Shaping a minibinder against phosphoheptose isomerase

Our starting design is a 64-residue minibinder with three helices, and its target is phosphoheptose isomerase from the Parcubacteria group. Every structure and every shift in binding here comes from computation, with nothing measured.

Target: MSLRESIQEAARLQEEVLANDAFLAACERGKELIAKALLGGNKVLVAGNGGSAADAQHFAAEFVATFKKEKRGGYPVLALTTDTSFLTAWTNDFGYEDVFARQVQTWGKDGDVFMGISTGGNSENVLRAMKEAKKHGLLTVGLLGGDGGKIKETCDITVIVPSKITARIQEVHMLVLHAWCEEITPQLS

Starting design: MTFEEKMERQMRESEALLDEIGFTPEEKARYLQRLYNRIEAAGNDEIFDRLDDENRRFRAWRAR

Co-folded model of the target and the binder:
């Protein structure tokens, strides 16, 4: 796919989701669930693989640091994708499938949110983290693509990008994540 | 008010918030069941004050 074709498909997909009231309503529900949790003194745990791991830590940084250099405290959004000592030790000893679930068990508390990012909706380690989250009373949000895969069945709120192209899905995911940060953080205090 | 009466009030008020947000019936049922379990596990009236404060802050946030 050429650069021109990639840009054309990105624009087409973004116009499609803009015209999709159900998609936009799901985004609004996810935003408000996250805001409510943070206002209640709870935290958000976020995980995904590859580019979605980068998306997870990007999102967390917008809350812990600042989005527009405003003078405020940080808000507790934690990416489960960044502790390389944990990631390597756990994977070496137990495999990769429970790598996020163990961190959900360790850090998650009743009323917290777990957000899983999976472009195909079928990442096993995200699915297991969703199940662990539900077991501990966390609310679950899925940022997904395709048909939502297996993971959509474990989510309280799902945002499903209507594409099978991983890069295009991730571009829409980051648009949503940035928009959530922009709308949530200025008014949390 | 009794614990049971406070529970009923909190469940009604939370359901109204979820309706304002636009939760689907299935999403709302799951959220409310988990909220009920959370309140039962707390086992004392302090949970209601915390939830009232959370809901107040959330409504203020929504209103801008």
């Amino acid at each position: 796919m050429s650069l021109r074709e990639s840009i054309q498909e990105a624009a087409r997909l973004q116009e499609e989701v803009l015209a999709n009231d159900a998609f936009l309503a799901a985004c609004e529900r996810g935003k408000e669930l996250i805001a409510k949790a943070l206002l209640g003194g709870n935290k958000v745990l976020v995980a995904g693989n590859g580019g979605s791991a980068a998306d997870a830590q990007h999102f967390a940084a917008e809350f812990v640091a600042t989005f527009k250099k405003e003078k405020r405290g940080g808000y507790p959004v934690l990416a489960l994708t960044t502790d390389t000592s944990f990631l390597t030790a756990w994977t070496n000893d137990f495999g990769y499938e429970d790598v996020f679930a163990r961190q959900v068990q360790t850090w998650g508390k009743d009323g917290d949110v777990f957000m899983g990012i999976s472009t195909g909706g079928n990442s096993e380690n995200v699915l297991r983290a969703m199940k662990e989250a539900k077991k501990h009373g966390l609310l679950t949000v899925g940022l997904l693509g395709g048909d939502g895969g297996k993971i959509k069945e474990t989510c309280d709120i799902t945002v499903i990008v209507p594409s099978k192209i991983t890069a295009r899905i991730q571009e829409v995911h980051m648009l949503v994540l940035h928009a959530w940060c922009e709308e949530i953080t200025p008014q949390l205090s | 008010m009794t614990f049971e009466e406070k529970m009923e009030r909190q469940m009604r008020e939370s359901e109204a918030l979820l309706d304002e947000i636009g939760f689907t019936p299935e999403e709302k049922a799951r959220y409310l069941q988990r909220l009920y379990n959370r309140i039962e596990a707390a086992g004392n009236d302090e949970i209601f004050d915390r939830l009232d404060d959370e809901n107040r802050r959330f409504r203020a946030w929504r209103a801008r």

The binder's third helix lies against the target helix bearing E32, K36 and L39. Its second helix runs past the target's D110, L139, D156 and I157, while binder residues I21 and F23 meet target R29. Each step makes one or more replacements in the parent, the best design so far.

What happens with I21D/R30S? Binder I21 packs against target R29 and E32, while binder R30 forms a salt bridge with D156 and hydrogen-bonds to the backbone of C155 and D156. The pair is predicted to be severely damaging, and the parent stays. No reliable bound structure emerges. Aspartate may be repelled by E32, and serine may be too short to reach D156.

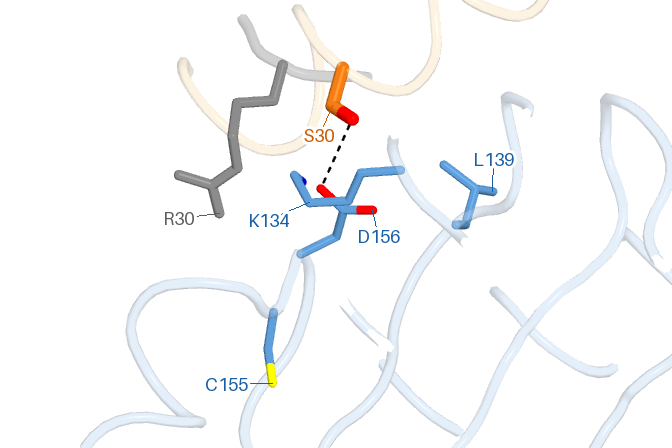
R30S, with the old side chain gray, the new one orange, and target residues K134, L139, C155 and D156 blue. These views use one predicted model apiece and draw its polar contacts as dashes; the description keeps to bonds found in a majority of the models.

How does E27P fare? Binder E27, in the second helix, pairs with the charge of target R29 and touches I157. The variant ranks lower and is dropped. Its placement is uncertain, but proline cannot form the salt bridge and may also distort the helix.

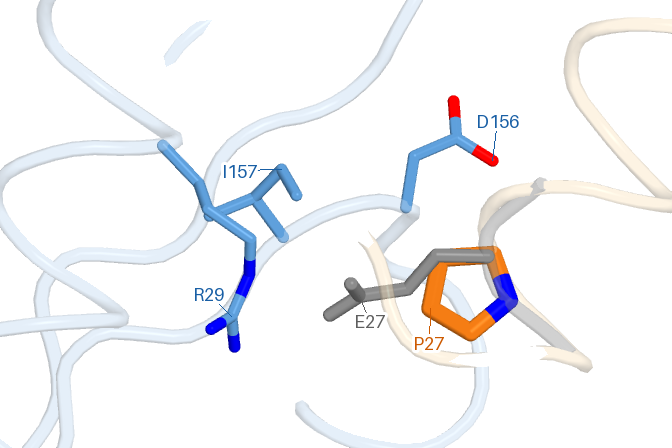
E27P, laid onto the parent's pose, with target R29, D156 and I157.

What about E54Q/R64S? Binder E54 lies against target K36 and G40, forming a salt bridge with the lysine. R64, at the binder's tail, touches Q187 and sits near the positive K31. This step is predicted to boost binding and gives us a new parent. Q54 hydrogen-bonds to both the side chain and backbone of K36, and S64 still touches Q187. The amide's ability to donate as well as accept hydrogen bonds may help, as may relief of repulsion at the tail.

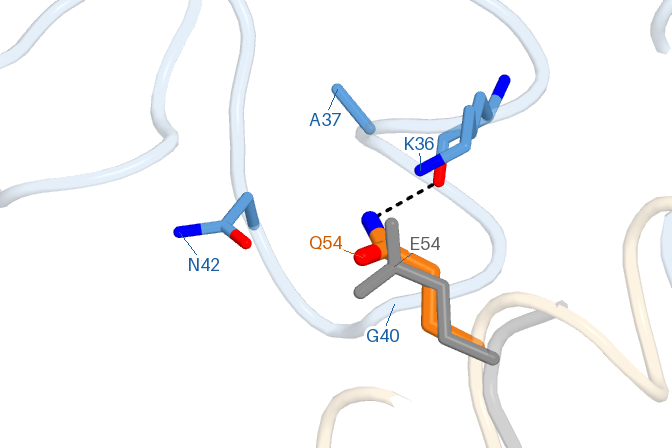
E54Q, with target K36, A37, G40 and N42.

Where does W61R/S64H take us? Binder W61 spreads across target K31, E32, A35, L39, I184 and Q187 and hydrogen-bonds to the I184 backbone, while S64 touches Q187. The result ranks far lower and is set aside, with no dependable docking. The likelier cause is the loss of tryptophan, whose broad ring suits this partly hydrophobic patch, although histidine may contribute.

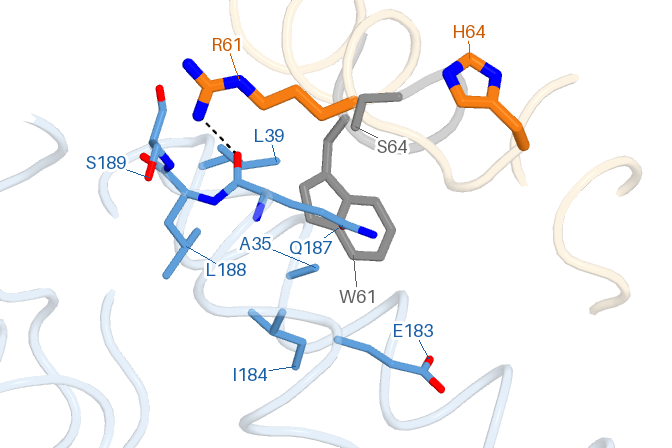
W61R/S64H, with target residues including A35, L39, I184 and Q187.

What does I21R do alone? The isoleucine, in the binder's first helix, rests on target R29 and E32. The replacement is predicted to diminish binding and is not kept. Arginine gains a salt bridge with E32 but loses touch with R29. Elsewhere, binder R38 trades its salt bridge with D110 for a hydrogen bond to N42, and Q54 loses its bond to the K36 side chain. The new charge pair apparently does not cover these losses.

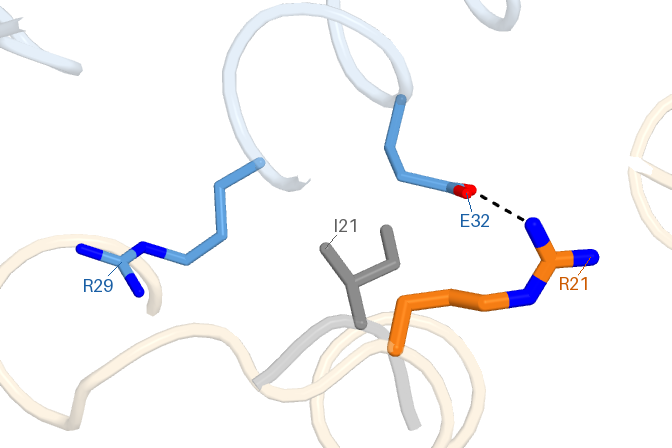
I21R, with target R29 and E32.

And what of I21R/R34F/N37D/S64R together? Binder I21 again starts against R29 and E32. R34, in the second helix, pairs with target D156 and bonds to the L138 backbone, but lies near the positive K134. N37 has no lasting target contact, and S64 touches Q187. The combination is predicted to be advantageous, and all of it passes into the new parent.

R21 pairs with E32, F34 settles on G111, G137 and L139, and the restored R64 bonds to the Q187 backbone. D37 stays clear of the target. Glycines leave room for a flat ring, making F34 a plausible contributor. Since I21R alone ranks lower, the gain probably depends on its companions, though we cannot say which.

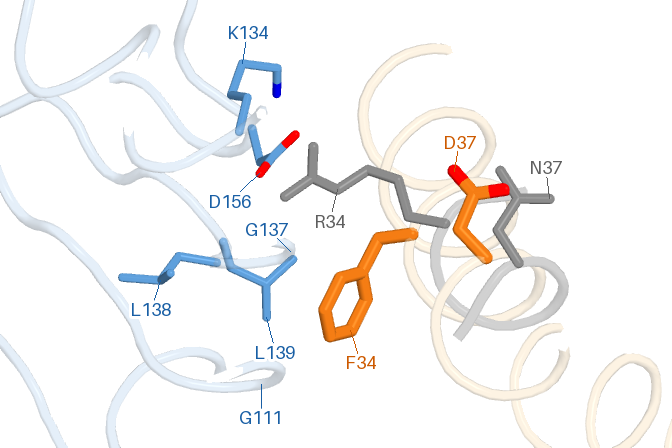
R34F/N37D, with target residues including G111, K134, G137, L139 and D156.

What follows from R57T? Binder R57, in the third helix, leans on target L39. Predicted binding falls sharply, so arginine stays. The variant has no trustworthy bound position. Arginine's long hydrocarbon stem may cover L39 in a way threonine cannot, and threonine is also less favorable in a helix.

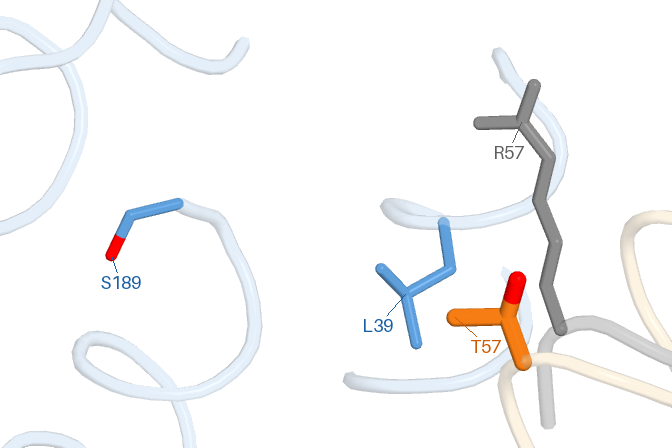
R57T, with target L39 and S189.

How does R30L/Q54K/R57I/R62K compare? Binder R30 bonds to the backbone of target C155 and D156, Q54 bonds to that of K36, and R57 covers L39. R62 forms salt bridges with E28 and E32, close to K31. This set ranks far below the parent and is discarded. Without a credible complex, the reasons remain guesses: leucine cannot make R30's hydrogen bonds, lysine brings positive charge beside K36, and isoleucine may share threonine's difficulty at 57.

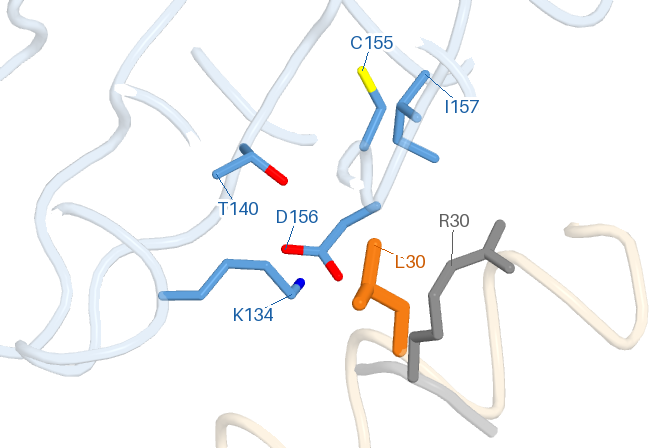
R30L, laid onto the parent's pose, with target residues including K134, C155 and D156.

What should we expect from E27T/F34V? Binder E27 pairs with target R29 and touches I157, and F34 covers G111, G137 and L139. The pair is predicted to be tolerated, ranking about level with the parent, which we retain. T27 gives up R29 but bonds to the D156 backbone and still touches I157. V34 reaches only G137, while binder R30 gains a bond to the L138 backbone and R38 loses its salt bridge with D110. Gains and losses may roughly cancel.

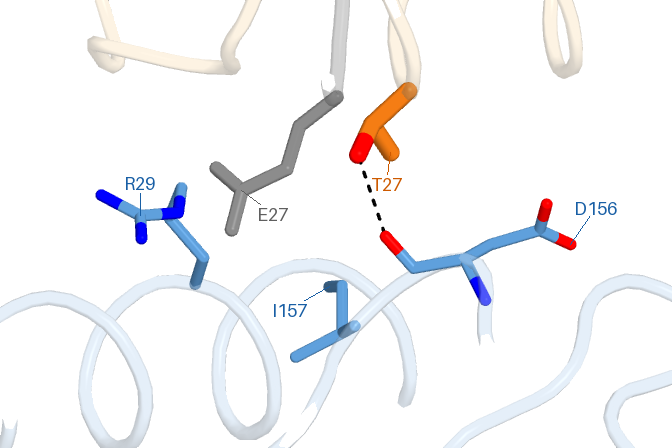
E27T, with target R29, D156 and I157.

What comes of T2S/R50K? Neither binder residue, T2 at the N-terminus or R50 in the third helix, has a persistent contact with the target. The variant ranks higher and becomes the parent. S2 remains out of contact and K50 only grazes target G40, so the contacts do not explain the gain.

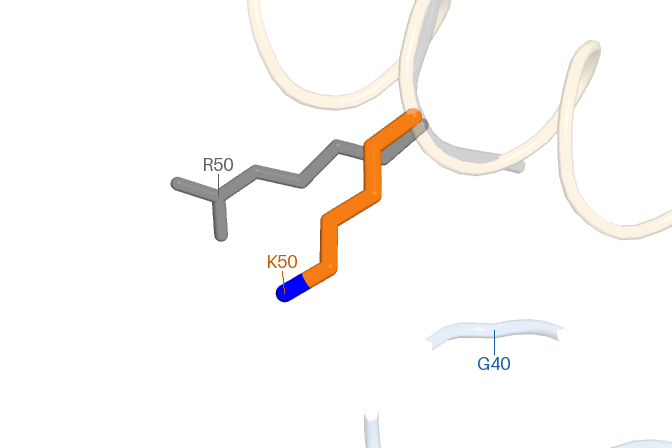
R50K, with target G40.

How about F34L/R64L? Binder F34 sits on target G111, G137 and L139, and R64 rests against Q187. This step is predicted to diminish binding greatly, and we keep the parent. L34 retains G137 and L139 but misses G111, and L64 hardly meets Q187. Because the smaller valine at 34 is tolerated alongside E27T, ring loss alone is a doubtful explanation. Leucine may be a poor partner for the polar Q187.

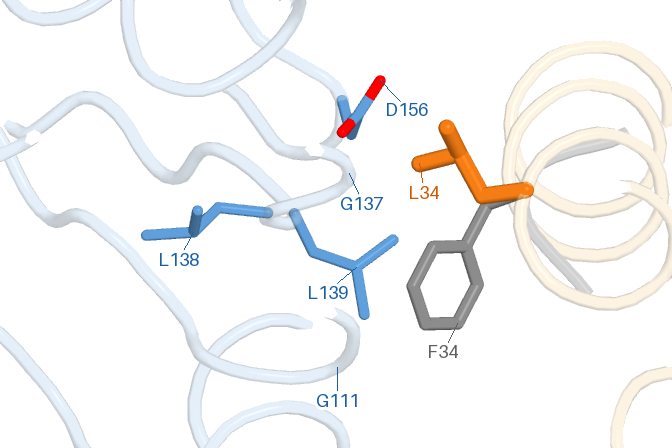
F34L, with target residues including G111, G137 and L139.

What does Q54L/R57H bring? Binder Q54 touches target G40 and bonds to the K36 backbone, while R57 lies on L39. The prediction is strongly damaging, and neither replacement survives. No convincing bound arrangement is found. Leucine cannot make the amide's hydrogen bond, and histidine lacks arginine's long stem, so either could be responsible.

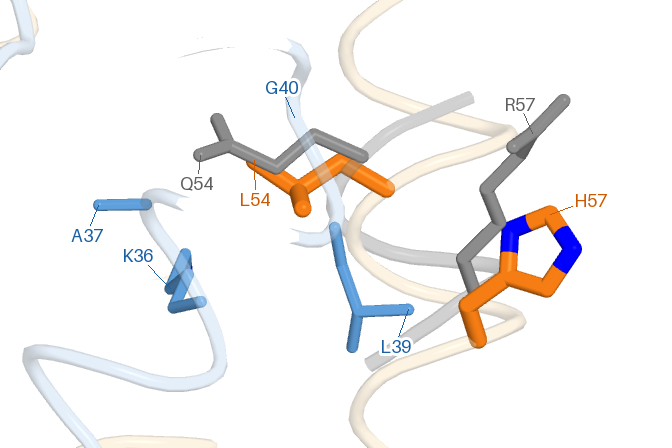
Q54L/R57H, with target K36, A37, L39 and G40.

What is the effect of R62A? Binder R62, late in the third helix, forms salt bridges with target E28 and E32 and lies near K31. Alanine is predicted to boost binding, and this design takes over as parent. A62 makes no regular target contact. Exposed salt bridges may contribute little here, while alanine removes a positive charge near K31 and favors the helix.

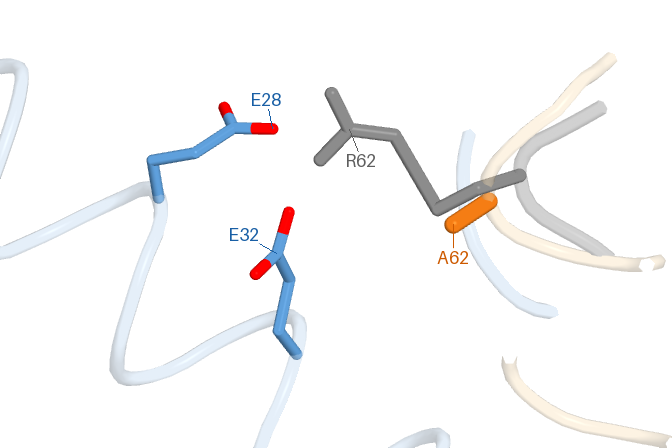
R62A, with target E28 and E32.

Where does R21D leave us? Binder R21 packs against target E32 and forms a salt bridge with it. The variant ranks much lower, and R21 remains. D21 still touches E32, now placing negative charge beside negative charge, and binder R30 loses its packing against D156. Repulsion is the likely reason, consistent with the earlier result for I21D/R30S.

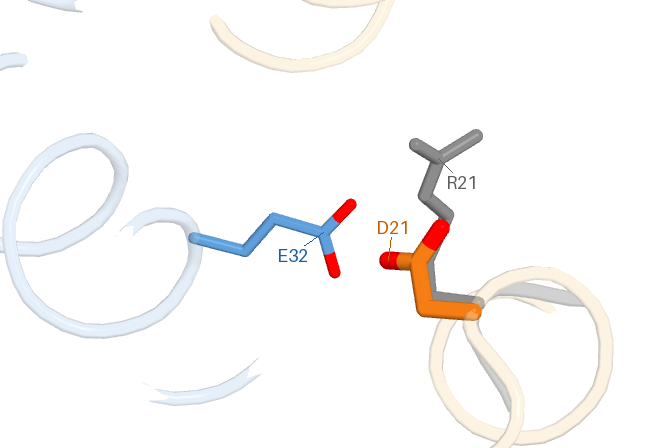
R21D, with target E32.

How does F23I/R30E/K50F/F58V turn out? Binder F23, in a loop, packs on target R29 and I157. R30 bonds to the C155 backbone and touches D156, K50 brushes G40, and F58 lies across E32, K36 and L39. The set is predicted to be highly damaging and is rejected. Its binding position is unresolved. Two packing rings give way to smaller side chains and a glutamate arrives near D156, but their effects cannot be separated.

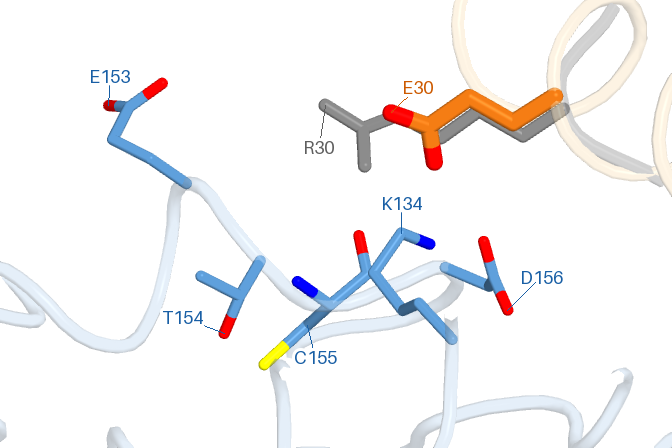
R30E, laid onto the parent's pose, with target residues including K134, C155 and D156.

The best design overall is therefore the parent produced by R62A. It carries T2S/I21R/R34F/N37D/R50K/E54Q/R62A, with position 64 back at its original arginine. It ranks far higher than the start, and its interface is predicted with confidence.

Final design: MSFEEKMERQMRESEALLDERGFTPEEKARYLQFLYDRIEAAGNDEIFDKLDDQNRRFRAWAAR

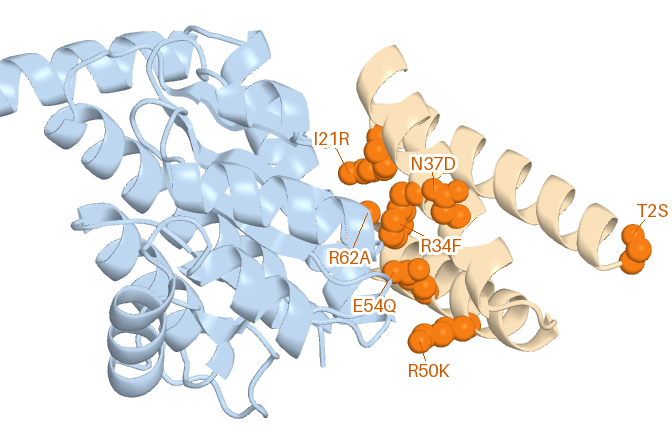
The whole final complex, with the target pale blue, the binder pale orange, and side chains that differ from the start as orange spheres.

So what does this target want? The predictions favor large side chains on the binder's third helix covering target L39 and its neighbors: aromatic F58 and W61, and the long R57, whose importance has the support of a single replacement. They favor hydrogen-bonding partners for target K36, supplied by binder Y31, Q54 and N55. Elsewhere, the preferred design puts F23 against target R29 and I157, E27 opposite R29, R30 at C155 and D156, F34 over G111, G137 and L139, R38 by D110, and R64 by Q187. Positions 27 and 34 allow some latitude when changed together, and several of the others are never varied alone or at all.

The predictions argue against aspartate at binder position 21, proline at 27 and threonine at 57, and more tentatively against giving up R30 or W61. They also caution against valuing a salt bridge for its own sake: arginine at 21 gains one yet ranks lower on its own, while alanine at 62 gives them up and ranks higher.